# Mutating a minibinder against ribonuclease P protein

The target is the ribonuclease P protein component of Buchnera aphidicola.

Target sequence: MSQFSFHKKLRFISNTKFYFTCNKKNKIYTKNFVLLANFNFLNFPRLSISISKKNIKKSHDRNRIKRIIRESFRLFQNNLKYMDFFFDCKKNVHLYDNKIIFYFLRKLWFMKKN

Starting binder: MSLPARMLKRVNRRTAAFHRRFRGPPSPEREREERAIQRMWQRYSKAAQELGEFGIAAFIKPQ

The two are predicted to dock like this:
């Protein structure tokens, strides 16, 4: 998972306003992830990741999960709507191997609208 | 097996191989393979949407 393949322009800083302005339909809570998405006024998607220490205790586990999320986002970026995507993860997601975590992320990106 | 299902199987295999092979710093070779996989996901997405497999997608652009 390469730092150089993830351009700075694809990052944003989430804040309290982002959480409260996010449309309810774009707040996704699965067994493994929390995903919040807002439309942006750009012509590309952006990503922010903040994994709570209360959910994943060890730093190296949090960093591994962040790398997998960034890789997934990069691989799908040309398919994604022009939205700002914020990720957190739930407890125990680090117990899955990388392939399974990537599978969960793919299902999340390709989910149906309600 | 439908065309999108075959595409999905193929791109999943190639993506898994990509993750196994490219664990270190970036390289032109890694970037080339990454772009190829991105194109495969785009083709899959288009084919799957044409068959209505996602319905109206929450996060995927319409084709």
């Amino acid at each position: 998972m390469s730092q150089f393949s993830f351009h700075k322009k694809l990052r944003f800083i989430s804040n309290t306003k982002f959480y409260f302005t996010c449309n309810k339909k774009n707040k996704i809570y699965t067994k493994n992830f929390v995903l919040l998405a807002n439309f942006n006024f750009l012509n590309f998607p952006r990503l922010s990741i903040s994994i709570s220490k209360k959910n994943i205790k060890k730093s190296h586990d949090r960093n591994r999960i962040k790398r997998i999320i960034r890789e997934s986002f990069r691989l799908f970026q040309n398919n994604l709507k022009y939205m700002d995507f914020f990720f957190d993860c739930k407890k125990n997601v680090h117990l899955y191997d990388n392939k399974i975590i990537f599978y969960f992320l793919r299902k999340l990106w390709f989910m149906k609208k309600n | 097996m439908s065309l999108p299902a075959r595409m999905l199987k193929r791109v999943n295999r190639r993506t898994a191989a990509f993750h196994r092979r490219f664990r270190g710093p970036p390289s032109p070779e890694r970037e080339r393979e990454e772009r190829a996989i991105q194109r495969m996901w785009q083709r899959y997405s288009k084919a799957a949407q044409e068959l209505g497999e996602f319905g109206i997608a929450a996060f995927i652009k319409p084709q």

All structures here are computed, so every effect on binding is a prediction rather than a measurement.

## 1. p.Phe18Arg and p.Ile60Ser

This pair is expected to weaken the complex greatly, so the starting design remains the parent. Binder Phe18, in helix 1, has no steady contact, but loop residue Ile60 rests against target Asn79, Trp109 and Phe110. The mutant cannot be placed reliably; perhaps serine is too small and polar for that aromatic patch.

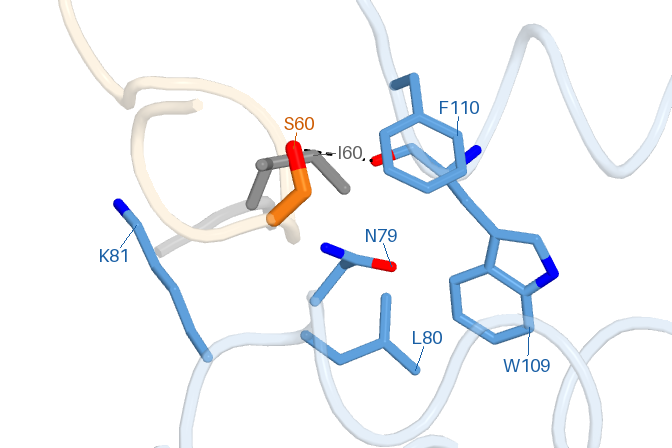
p.Ile60Ser near target Asn79, Trp109 and Phe110, with the old side chain gray, the new one orange and target residues blue. These views use one predicted model apiece and draw its polar contacts as dashes; the discussion ignores those that don't recur across predictions.

## 2. p.Tyr44Arg and p.Ala58Arg

Against the parent, this mutant's predicted binding is far inferior. Tyr44, in binder helix 2, leans on target Phe110, while the Ala58 backbone hydrogen-bonds to target Lys81 and Met111. No convincing complex emerges, and two added positive charges may suit this lysine-rich region poorly.

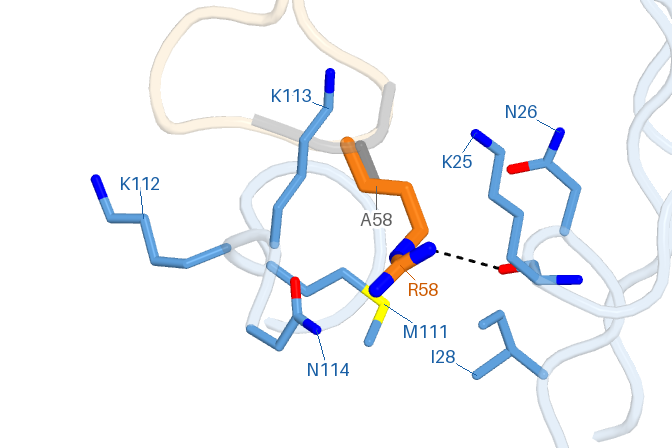
p.Ala58Arg with target Ile28, Met111, Lys112 and Lys113.

## 3. p.Ile56Tyr and p.Lys61Arg

The modelled affinity comes out behind the parent's. The binder's loop pairs backbone to backbone with the target, Ile56 with Lys113 and Lys61 with Asn79. Bulkier side chains might disturb that pairing, although the mutant's placement is too uncertain to tell.

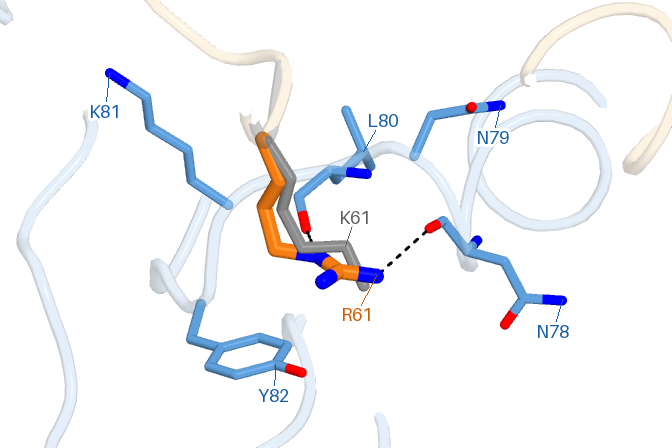
p.Lys61Arg beside target Asn78 through Tyr82.

## 4. p.Ile56Pro

Proline is predicted to make a tighter binder, and this mutant becomes the parent. It keeps isoleucine's packing and backbone hydrogen bond with target Lys113, while binder Phe54 loses contact with target Phe110. The contacts do not explain the gain; proline may stiffen the loop in a useful shape.

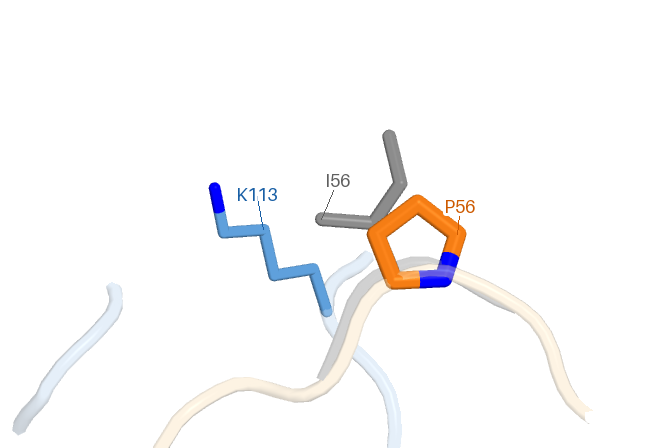
p.Ile56Pro beside target Lys113.

## 5. p.Glu29Ala and p.Gly55Ser

With these mutations, computed binding is sharply diminished. Binder Glu29, in helix 2, has no lasting partner, and loop residue Gly55 only grazes target Lys112. Such sparse contacts, with no dependable model of the mutant complex, leave the loss unexplained.

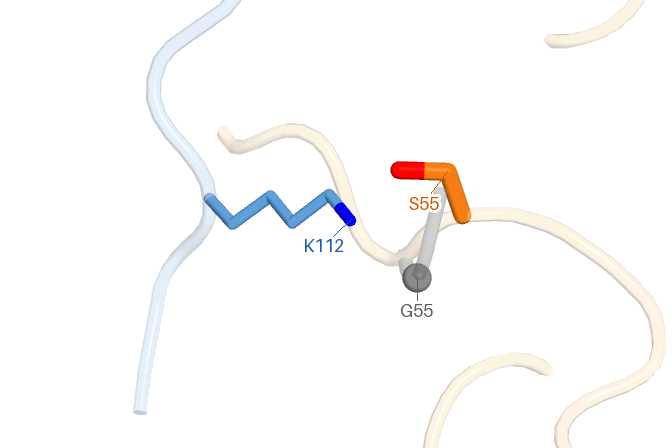
p.Gly55Ser beside target Lys112.

## 6. p.Glu31Arg, p.Tyr44His, p.Pro56Leu and p.Lys61Asn

One would expect this mutant to bind far more weakly than the parent. In helix 2, Glu31 touches target Gln3 and Tyr44 meets target Phe110; in the loop, Pro56 holds target Lys113 and Lys61 lies along target Asn79 to Tyr82. The new contacts are unresolved, and no single mutation can be blamed.

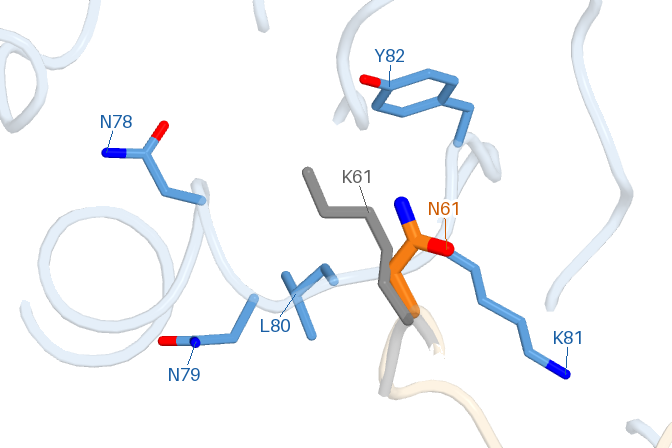
p.Lys61Asn with target Asn78 through Tyr82.

## 7. p.Glu34Gln and p.Trp41Phe

These helix 2 mutations are expected to weaken the complex severely. Binder Glu34 forms a salt bridge with target Arg74, and Trp41 spans target Phe76, Arg106 and Phe110. The mutant docks uncertainly, but losing the charge or shrinking the ring could each loosen the helix's hold.

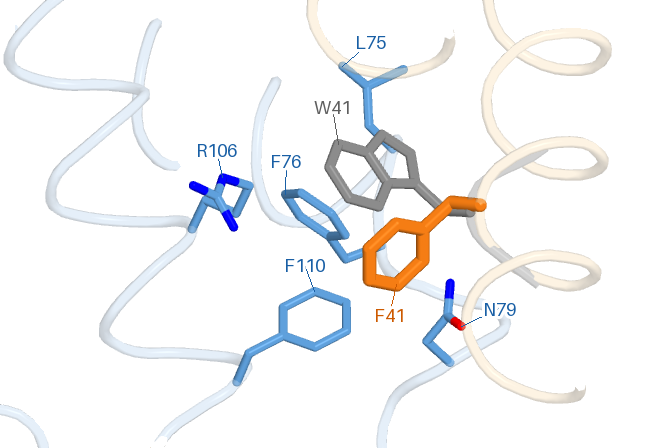
p.Trp41Phe, overlaid on the parent's pose, with target Phe76, Arg106 and Phe110.

## 8. p.His19Gln and p.Ala57Ser

Predicted binding proves far superior to the parent's, and both mutations carry forward. In helix 1, Gln19 keeps histidine's packing on target Phe102 but loses its contacts with target Glu71. In the loop, Ser57 retains the backbone bond to target Lys81 and adds a hydrogen bond to the target's Met111 backbone, while binder Phe59 gains target Trp109. The new hydroxyl is an attractive explanation, though neither mutation is tested alone.

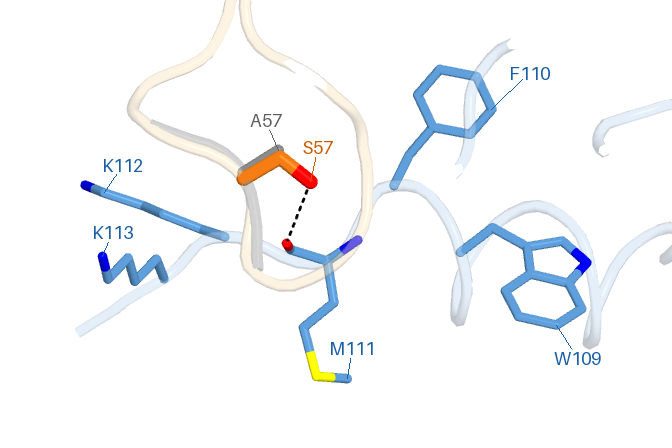
p.Ala57Ser with target Trp109 through Lys113.

## 9. p.Tyr44Arg, p.Ala58Gln, p.Ile60Met and p.Lys61Tyr

The computed affinity falls far behind the new parent's, with no trustworthy binding mode. Binder Tyr44 and Ile60 normally share target Phe110, while Ala58 and Lys61 fasten the loop to the target backbone at Met111 and Asn79. Both mutants containing p.Tyr44Arg fare badly, which casts suspicion on it without isolating it.

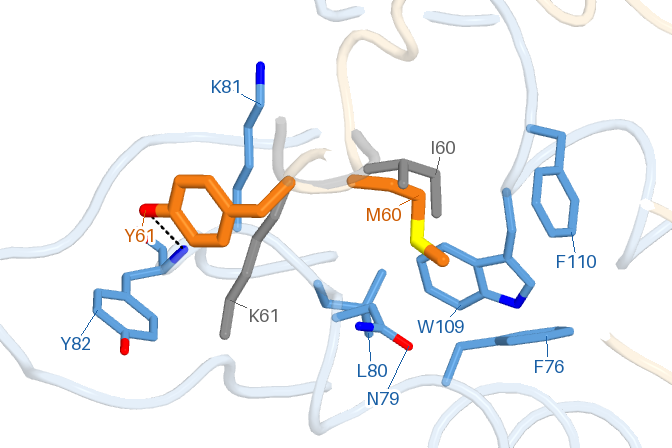
p.Lys61Tyr and p.Ile60Met with target Asn79, Tyr82, Trp109 and Phe110.

## 10. p.Phe18Leu and p.Ser57Phe

This pair is predicted to make a much looser binder. Binder position 18 stays marginal, with leucine just brushing target Leu75. Phe57 gains packing on target Phe110, as does Lys61 on target Lys81, but serine's hydrogen bond to target Met111 disappears. The extra packing seems a poor exchange for that bond, though Leu18 may contribute.

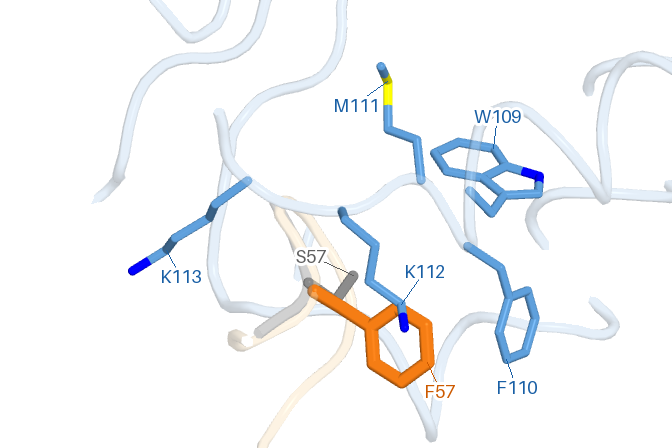
p.Ser57Phe with target Trp109 through Lys113.

## 11. p.Thr15Phe

This single mutation greatly diminishes predicted binding. Thr15, in binder helix 1, sits against target Phe102. Pairing two aromatic rings might seem appealing, yet the mutant finds no reliable fit, suggesting too little room for the larger side chain.

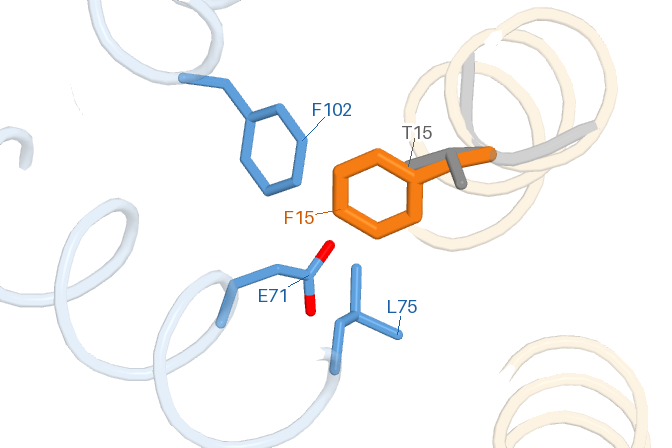
p.Thr15Phe, overlaid on the parent's pose, with target Glu71, Leu75 and Phe102.

## 12. p.Gln19Asn and p.Lys61Asn

One would expect much weaker binding than the parent's. Binder Gln19 reaches target Phe102, and Lys61 both lies against and hydrogen-bonds to target Tyr82. Asparagine is shorter than either and may fall short, although the mutant's geometry is uncertain.

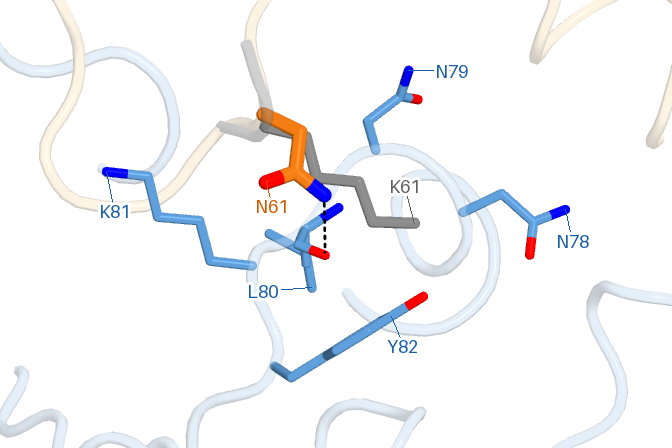
p.Lys61Asn beside target Asn79, Leu80 and Tyr82.

## 13. p.Glu31Tyr

This mutation is expected to leave the complex about as stable, and the parent stays. Tyr31, in helix 2, reaches target Gln3, where this parent's glutamate has no steady contact. Binder Gln19 gains packing on target Glu71 while Trp41 loses target Phe110, so the changes may cancel.

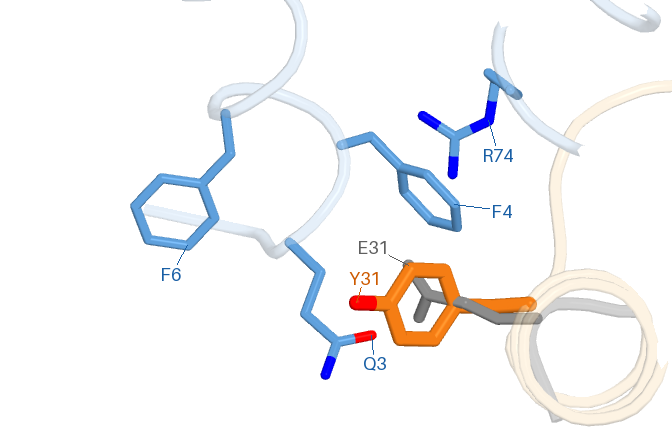
p.Glu31Tyr with target Gln3, Phe4, Phe6 and Arg74.

## 14. p.Thr15His, p.Gln42Arg, p.Pro56Trp and p.Phe59Val

Set against the parent, modelled binding is far inferior, and no clear arrangement emerges. Binder Phe59 fills a hydrophobic site formed by target Ile28, Leu35, Ala37, Met83, Phe85 and Trp109, which valine would probably underfill. Binder Thr15, Gln42 and Pro56 meet target Phe102, Asn78 and Lys113, respectively, so the damage may be shared.

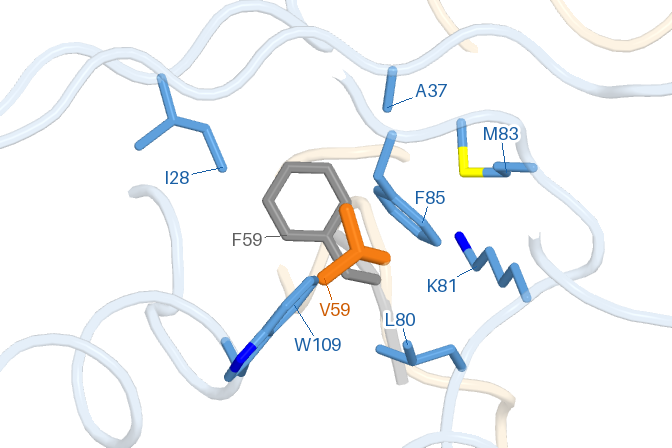
p.Phe59Val with target Ile28, Ala37, Met83, Phe85 and Trp109.

## 15. p.Asn12Asp, p.Gln42Arg, p.Ser45Thr and p.Gly55Ser

The predicted affinity comes out ahead, and all four mutations enter the parent. In helix 1, Asp12 turns a glancing contact with target Arg106 into a salt bridge. In helix 2, Arg42 trades glutamine's packing on target Asn78 for packing and a backbone hydrogen bond with Asn79. Thr45 hydrogen-bonds to that same Asn79 and presses on target Phe110, both of which serine only skims. Loop residue Ser55 now meets target Lys112.

Elsewhere, binder Gln38 gains a hydrogen bond to target Asn78, Gln19 leaves target Phe102, and Lys61 loses its bond to target Tyr82. Credit cannot be divided, but p.Gln42Arg and p.Gly55Ser both occur in earlier losing mutants, so a poor combination need not condemn each member.

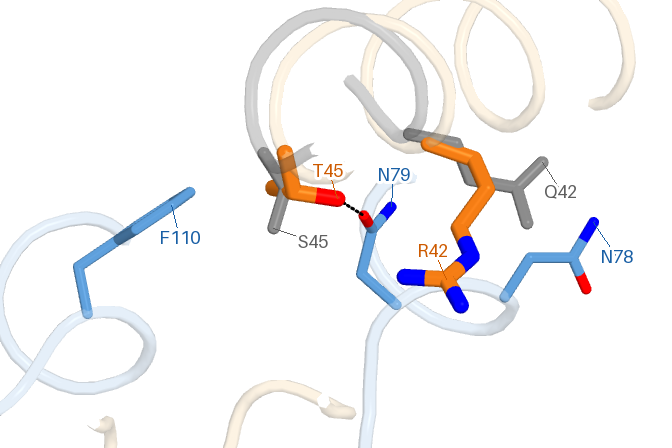
p.Gln42Arg and p.Ser45Thr with target Asn78, Asn79 and Phe110.

## 16. p.Thr15Asn, p.Arg30Trp, p.Glu31Asp and p.Glu34Gln

These mutations are predicted to give a far looser binder, with no settled position on the target. They remove the charges behind two salt bridges, binder Arg30 to target Glu71 and binder Glu34 to target Arg74. That is a plausible cause, though Thr15's contact with target Phe102 is also at stake; Glu31 has no regular partner.

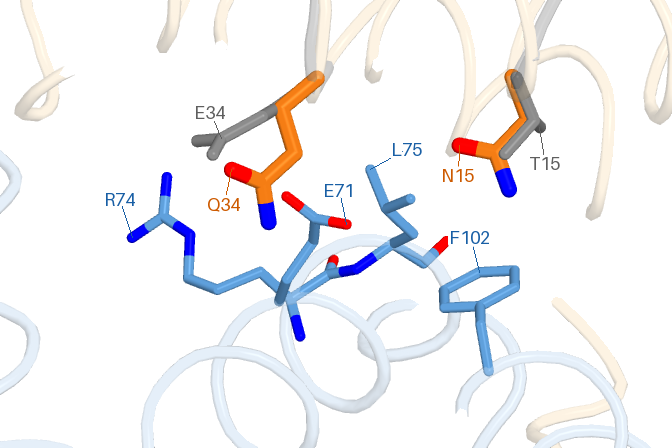
p.Glu34Gln and p.Thr15Asn, overlaid on the parent's pose, with target Glu71, Arg74, Leu75 and Phe102.

## 17. p.Thr15Tyr, p.Gln19Asn, p.Arg42Gln and p.Ser55Gly

Computed binding is greatly diminished, and the new contacts cannot be assigned. The reversions remove binder side chains that touch target Asn79 and Lys112, and shortening Gln19 endangers its hydrogen bond to target Glu71 in this parent. Tyr15 may crowd target Phe102, as suspected for phenylalanine.

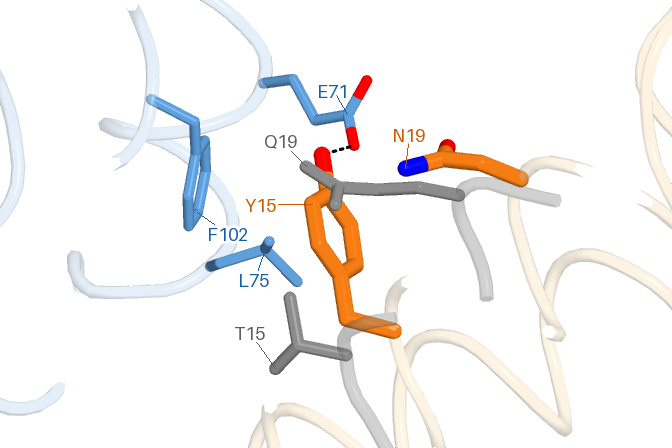
p.Thr15Tyr and p.Gln19Asn with target Glu71, Leu75 and Phe102.

## The final design and what the target wants

Mutant 15 is the best overall, with predicted binding far better than the starting design's. It carries p.Asn12Asp, p.His19Gln, p.Gln42Arg, p.Ser45Thr, p.Gly55Ser, p.Ile56Pro and p.Ala57Ser.

Final binder: MSLPARMLKRVDRRTAAFQRRFRGPPSPEREREERAIQRMWRRYTKAAQELGEFSPSAFIKPQ

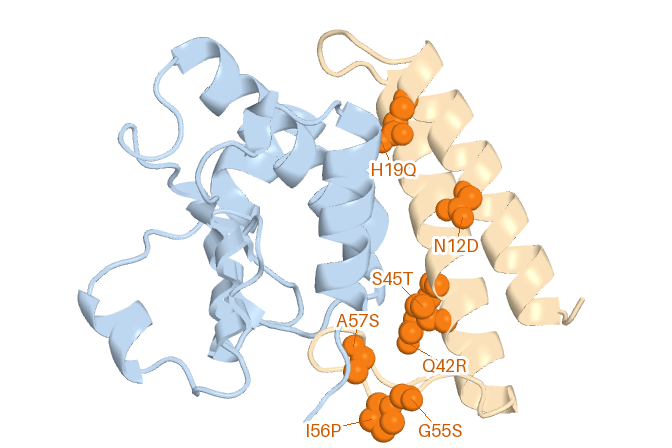
The final complex, with the target pale blue, the binder pale orange and side chains that differ from the start as orange spheres.

The predictions favor a binder loop that hydrogen-bonds along the target backbone, with proline at 56, a small hydroxyl at 57, an aromatic ring at 59 in the hydrophobic site, and a long lysine at 61. Binder Trp41, Tyr44 and Ile60 supply hydrophobic bulk around target Phe110, while Arg42 and Thr45 engage target Asn79. Complementary charges at binder Asp12, Arg30 and Glu34 meet target Arg106, Glu71 and Arg74.

They disfavor a bulky ring at binder position 15, where every mutant replacing threonine fares badly. Less certainly, because the mutations come in groups, they also argue against removing the salt bridges, shrinking the hydrophobic anchors, enlarging binder residues 57 and 58, or shortening 19 and 61.